# Shaping a minibinder for a Desulfotomaculum DNA polymerase

The target is a DNA-directed DNA polymerase from Desulfotomaculum copahuensis, possibly just one domain of it. The site comprises an exposed strand, its neighboring strands and nearby helices. The 78-residue binder pairs its own strand with the exposed one, flanked by a loop and by its third helix. All structures and binding effects here are computed, and none has been measured.

Target sequence: MIPMPSTHDILLCDLDAFFASVEQRDHPEYHGKPVIVGVRPDERGVVATCSYEARRYGIRSAMPMSRAVRLCPDAVFLPVDLARYRQVSAHVFAVYARFAAQIEPVSIDEAYIAVPPGKGVETAREIREEVRRELRRSFPPA

Starting binder: MEIIEDFELDFKNISVYSYDGLYEILKEQIKTASPENKKMAKYLLRKLEKYAKSEDSFPFFPRFLREFRKFMKKLEKQ

This is the structural model for those sequences.
């Protein structure tokens, strides 16, 4: 008898610094610079995401933008371009669909997916590589 | 040039949850935790076992994992 009770392995896929990473990927002039995506520096509101370079200044998501400006006034401040981020996200979710028996989206940059039992680690590695490949193909550098 | 590779979109992490891994963690907590945490671990273990028996449990399994993760964060702070 082939054993079956298996519940699927579940992967929680969580894209890192998603909005800022899209901006840095699309704009080589932002490479290595602190990038902060959110409201304008003179508006009330919060940081949506920020790059790793910005994190060195203590900047984090959900921080008041006025505080982020004080911590790193020379950062690249960009508005949220949700239409573009949704387009990138759709390509990432298409990769998940190639591996997943089921997908439960959490947000634009986060999802749970079900994969065959015992295959979770191998599939996580494959998803990471396939997302990189898919984004290079669909959104190639300039 | 290699500049492009520094700017690839990547994952913060991809967390992998297996039945066996979750089961072992919860079983250990039942053996070793405070009475309150032991009660929660037993509750989560029962839910895990229930979901393992159901072929259509996936829509509800992310909810289980959110509860499990909240429990684990609580333990880290103790």
């Amino acid at each position: 008898m082939i054993p079956m009770p298996s519940t699927h392995d579940i992967l929680l896929c969580d894209l890192d610094a998603f909005f800022a990473s899209v901006e840095q990927r699309d704009h080589p002039e932002y490479h290595g610079k602190p990038v902060i995506v959110g409201v304008r520096p003179d508006e009330r509101g919060v940081v949506a995401t920020c790059s790793y370079e910005a994190r060195r200044y203590g900047i984090r998501s959900a921080m008041p933008m006025s505080r982020a400006v004080r911590l790193c006034p020379d950062a690249v401040f960009l508005p949220v371009d949700l239409a573009r981020y949704r387009q990138v996200s759709a390509h990432v979710f298409a990769v998940y669909a190639r591996f997943a028996a089921q997908i439960e989206p959490v947000s634009i940059d986060e999802a749970y997916i079900a994969v065959p039992p015992g295959k979770g680690v191998e599939t996580a590695r494959e998803i990471r590589e396939e997302v990189r490949r898919e984004l290079r193909r669909s959104f190639p550098p300039a | 040039m290699e500049i492009i590779e520094d700017f690839e979109l990547d994952f913060k992490n991809i967390s992998v949850y297996s039945y066996d891994g979750l089961y072992e963690i919860l079983k250990e907590q039942i053996k070793t935790a405070s009475p309150e945490n032991k009660k929660m671990a037993k509750y989560l273990l029962r839910k895990l076992e229930k979901y393992a028996k159901s072929e259509d449990s996936f829509p509800f399994f992310p909810r289980f994992l959110r509860e499990f993760r909240k429990f684990m964060k609580k333990l880290e702070k103790q």

Each candidate mutates the baseline, the best binder up to that point.

## The loop and its neighbors

What does D10Q do in the binder's loop? Predicted binding is unchanged. The neutral glutamine gives up salt bridges to target R128 and R132 but keeps the backbone hydrogen bond to target D16, while binder I14 gains contact with R128.

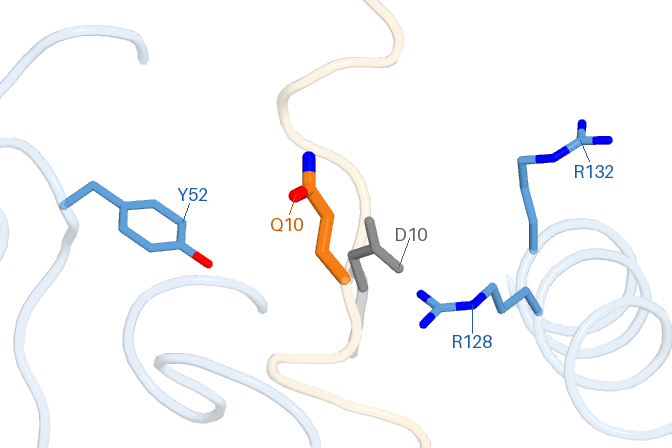
D10Q near target R128 and R132, with the old side chain gray, the new one orange and target residues blue. The close-ups each come from a single predicted structure, whose polar contacts are dashed; the text goes by what most predictions agree on, which may be fewer bonds.

How do I4M, F7T and Y51D fare together? They leave predicted binding unchanged. Binder positions 4 and 51 make no lasting target contact before or after. In the loop, F7 rests against target H31, whereas the smaller threonine only grazes target R25.

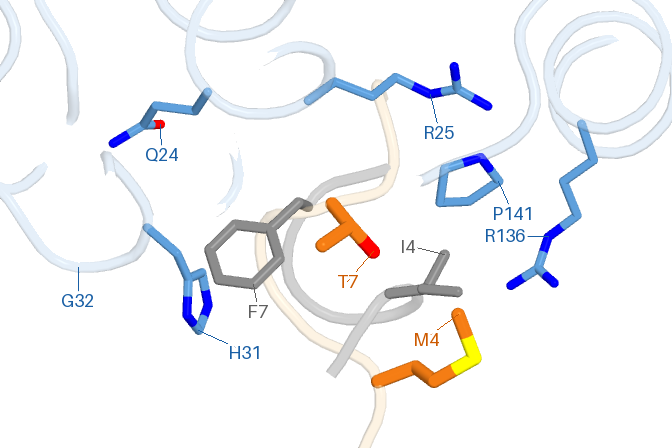
F7T and I4M, with target Q24, R25, H31 and R136.

What about Y17R in the strand with F58E in the third helix? Predicted binding is greatly reduced, and the binder cannot be placed reliably. In the baseline, Y17 forms a backbone hydrogen bond with target I10, and F58 nestles among target I10, Q102, I103, E104, Y112, I113 and A114. A charge probably suits that partly nonpolar pocket poorly, though either mutation could be responsible.

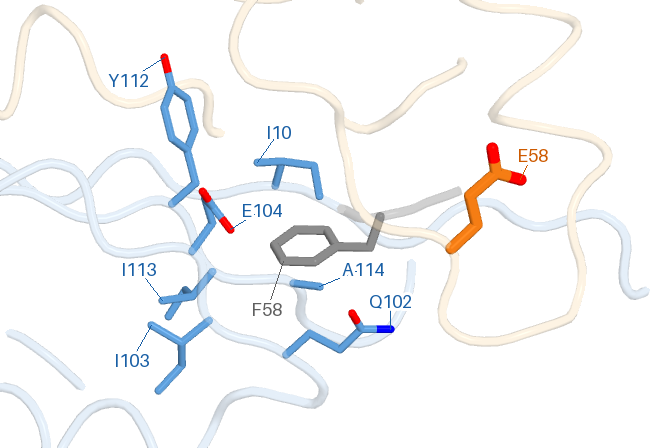
F58E overlaid on the baseline pose, with target I10, Q102, E104 and Y112.

How does D10H compare with the baseline? Predicted binding is again unchanged. The bond to target D16 survives and both salt bridges go, while binder I14 picks up target I127 and R128, and binder K53 meets target P3. The backbone seems to matter more here than the charge.

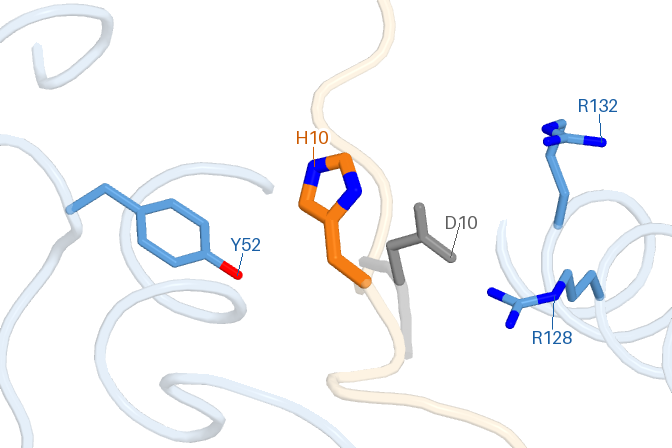
D10H beside target Y52, R128 and R132.

## Position 62 of the third helix

What follows from P62L? Predicted binding is improved, and this candidate becomes the baseline. Both residues lie against target E104 and Y112, so no new partner explains the gain. Leucine may cover the tyrosine better, or suit the helix better than proline.

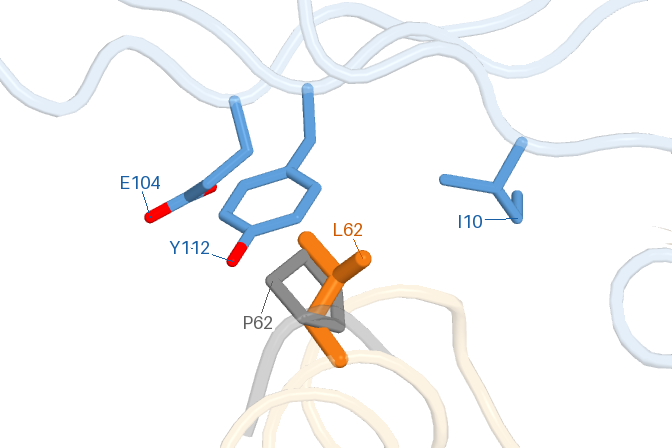
P62L with target I10, E104 and Y112.

What happens with L62K? The mutation reduces predicted binding. Lysine keeps both neighbors and even adds a salt bridge to target E104. That bridge may not repay the cost of shielding a charge from water beside target Y112.

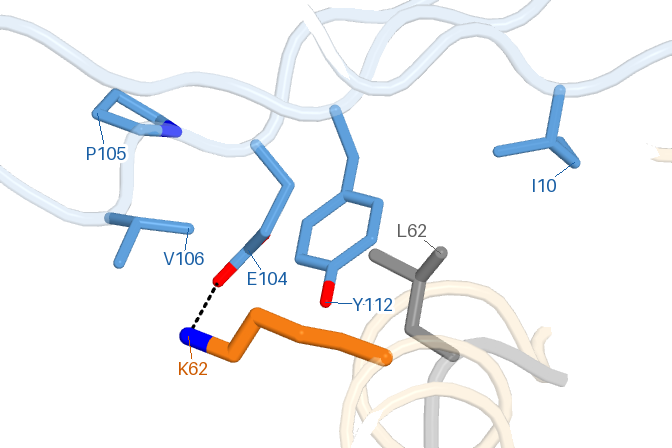
L62K with target E104, V106 and Y112.

## Along the loop and strand

Does F7L alter the picture? Predicted binding stays unchanged. The loop's phenylalanine touches target H31, while leucine finds no stable partner. As with threonine earlier, the ring appears dispensable.

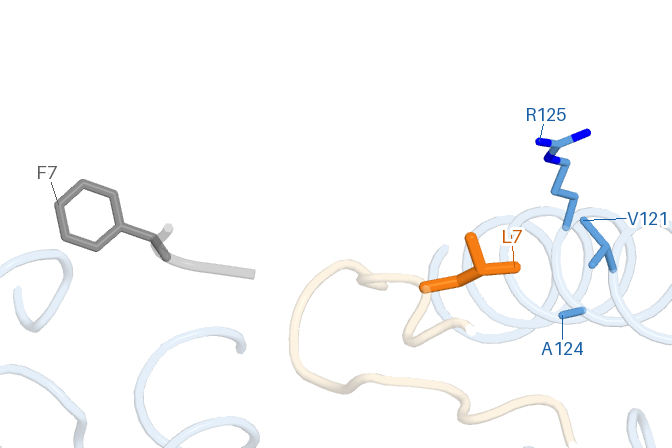
F7L near target V121, A124 and R125, with the old binder overlaid on the new pose.

What does S18T do just past the strand? It leaves predicted binding unchanged. Serine and threonine both only brush target D9, so the extra methyl group probably has little to press against.

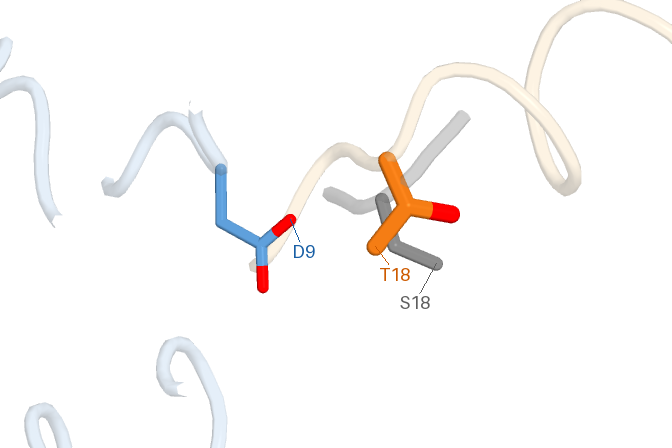
S18T next to target D9.

How do F11E, K12R and R66V act together? Predicted binding is reduced. The loop's F11 sits among target C13, L15, Y96, I127, R128 and V131, a mostly hydrophobic pocket that glutamate fails to occupy. K12's backbone bond to target D14 and contact with D16 vanish, as does R66's light touch on target E104, V106 and Y112. The binder shifts, separating its L9 from target F18 and L135 and its E8 from target R136. The vacated pocket is a plausible cause, but is not tested alone.

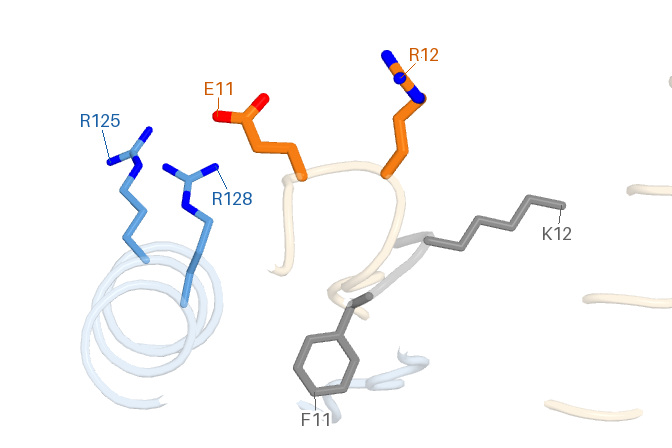
F11E and K12R near target R125 and R128, with the old binder overlaid on the new pose.

What comes of Y17N with R69V? Predicted binding is sharply reduced, and no dependable pose emerges. In the baseline, Y17 pairs with target I10 and the helix's R69 leans on target L12. Asparagine could in principle make the same backbone bond, so the tyrosine may support the binder's fold, or the shorter valine may be at fault.

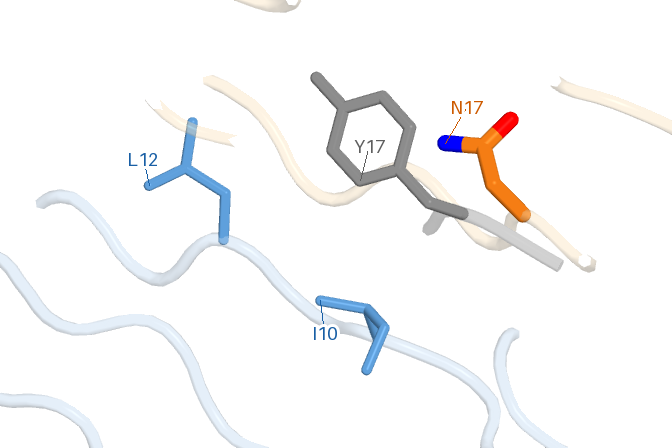
Y17N with target I10 and L12.

## The strand and helix side by side

What is the effect of N13S, S15Y and L62V? Together they improve predicted binding and form the new baseline. S13 makes a backbone hydrogen bond to target D14, which N13 only grazes in the previous baseline. Y15 keeps serine's backbone bond to target L12 and adds nonpolar contact with it. V62 retains target E104 and Y112, which binder P59 and R66, respectively, now also touch. The credit belongs to the set.

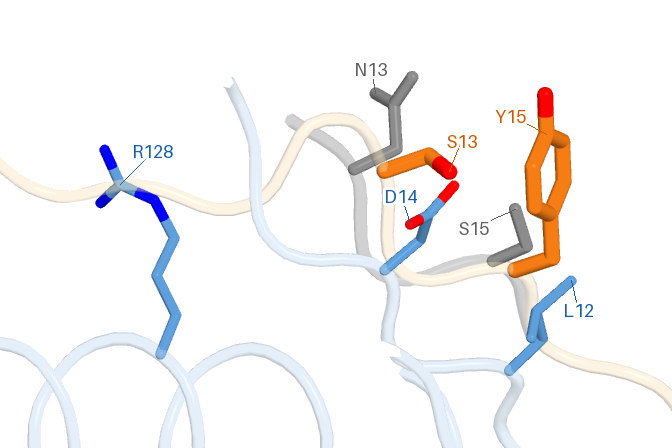
S15Y and N13S with target L12, D14 and R128.

Where does F61M in the third helix lead? Predicted binding is improved, and the mutation is carried forward. Both side chains touch target I10, and the recent P59 and R66 contacts disappear, so the contacts do not explain the gain. Flexible methionine may simply fit more comfortably than a rigid ring.

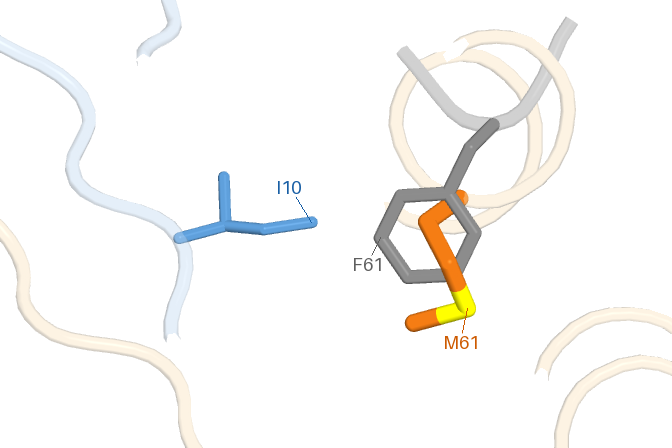
F61M against target I10.

## The loop and the pockets

What does shortening the loop's glutamate with E8D do? Predicted binding is unchanged. Aspartate keeps the salt bridge to target R132 but loses the one to R136. Binder F7 also leaves target H31, and binder L9 leaves target L15 and F18, suggesting that this loop tolerates some rearrangement.

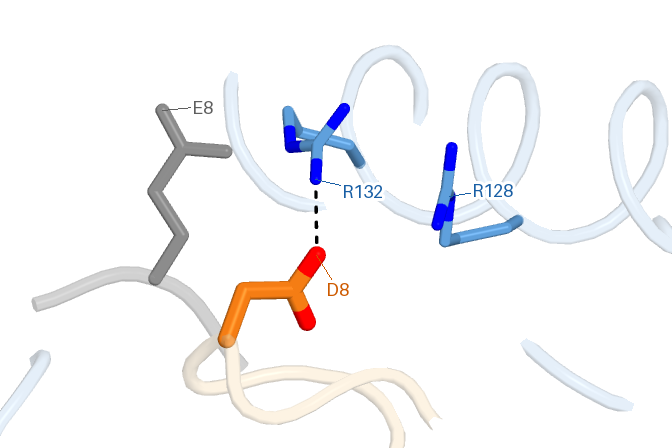
E8D near target R128 and R132, with the old binder overlaid on the new pose.

How do E8Y and Y15I perform as a pair? Predicted binding improves, and both join the baseline. Y8 abandons the salt bridges to target R132 and R136, instead lying against target S21, Q24 and H31 and hydrogen bonding to E53. Tyrosine's ring and hydroxyl plausibly suit this polar patch. I15 preserves both the backbone bond and the packing with target L12, while binder L9 trades target L15 for R25. Neither mutation is tested separately.

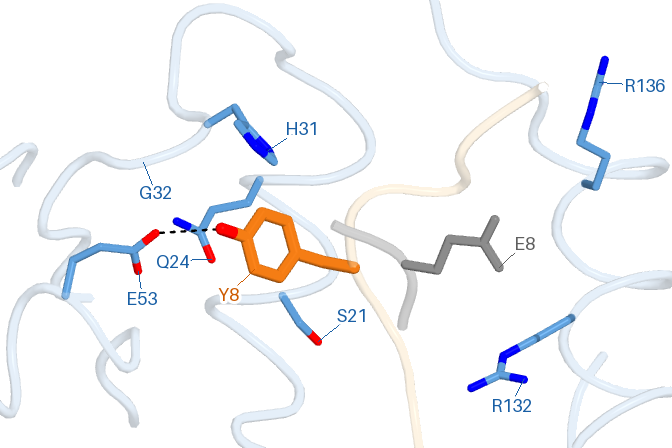
E8Y with target S21, Q24, H31, E53, R132 and R136.

What results from F11E with D56K? Predicted binding is reduced. E11 merely skims target R128 instead of filling the pocket, and K56 loses the hydrogen bond from D56 to target Q102. The binder shifts, gaining contacts at its I14 and P59, but its Y8 leaves target Q24 and H31 and its D10 releases target D16. Both F11E candidates shift, which points to the phenylalanine as an anchor.

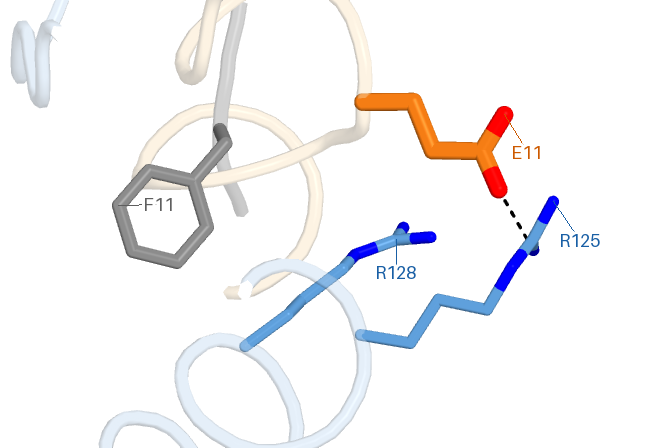
F11E near target R125 and R128, with the old binder overlaid on the new pose.

What about S13W with F58S? Predicted binding is greatly reduced. W13 keeps its backbone bond to target D14 and adds side-chain contact, but little S58 retains only target Q102 from the phenylalanine's pocket. Binder D56 loses its bond to Q102, despite new polar links from binder R66 and R69 to target E104 and Y112. Emptying the pocket is the likelier cause, although tryptophan may contribute.

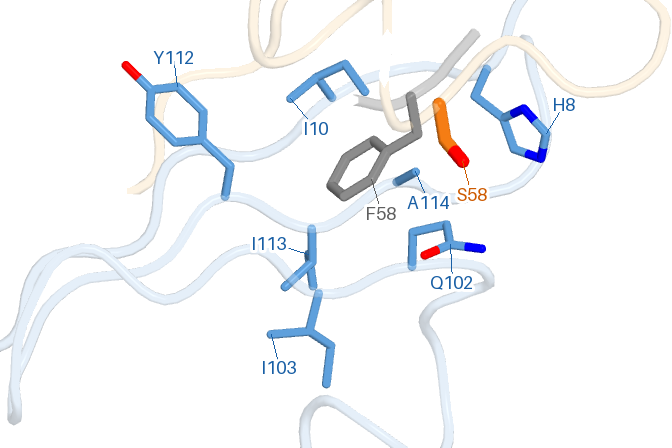
F58S with target I10, Q102, I103, Y112, I113 and A114.

## What the target wants

The best design is the E8Y and Y15I candidate, which differs from the start by E8Y, N13S, S15I, F61M and P62V. Its predicted binding is greatly improved, and its interface is modelled with confidence.

Final binder: MEIIEDFYLDFKSIIVYSYDGLYEILKEQIKTASPENKKMAKYLLRKLEKYAKSEDSFPFMVRFLREFRKFMKKLEKQ

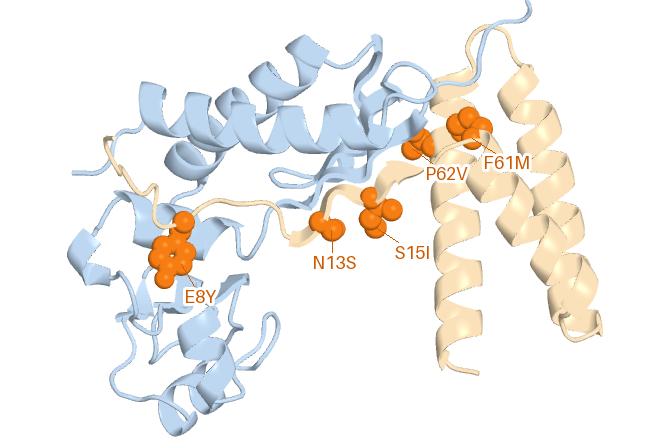
The final complex, with the target pale blue, the binder pale orange and side chains that differ from the start as orange spheres.

The predictions favor a binder whose residues 10 to 17 pair by backbone hydrogen bonds along target I10 to D16, flanked by two large hydrophobic anchors: F11 by target Y96, I127 and V131, and F58 by target I10 and Y112. They favor nonpolar side chains at binder 61 and 62, with methionine at 61 and leucine or valine at 62. Tyrosine at 8, serine at 13 and isoleucine at 15 belong to favored combinations. Binder positions 7, 10 and 18 tolerate the replacements tried.

The predictions argue against charges at binder 11, 58 and 62, shrinking F58, and replacing Y17, though only the charge at 62 is tested alone. Overall, they favor filled pockets and intact strand pairing over extra salt bridges.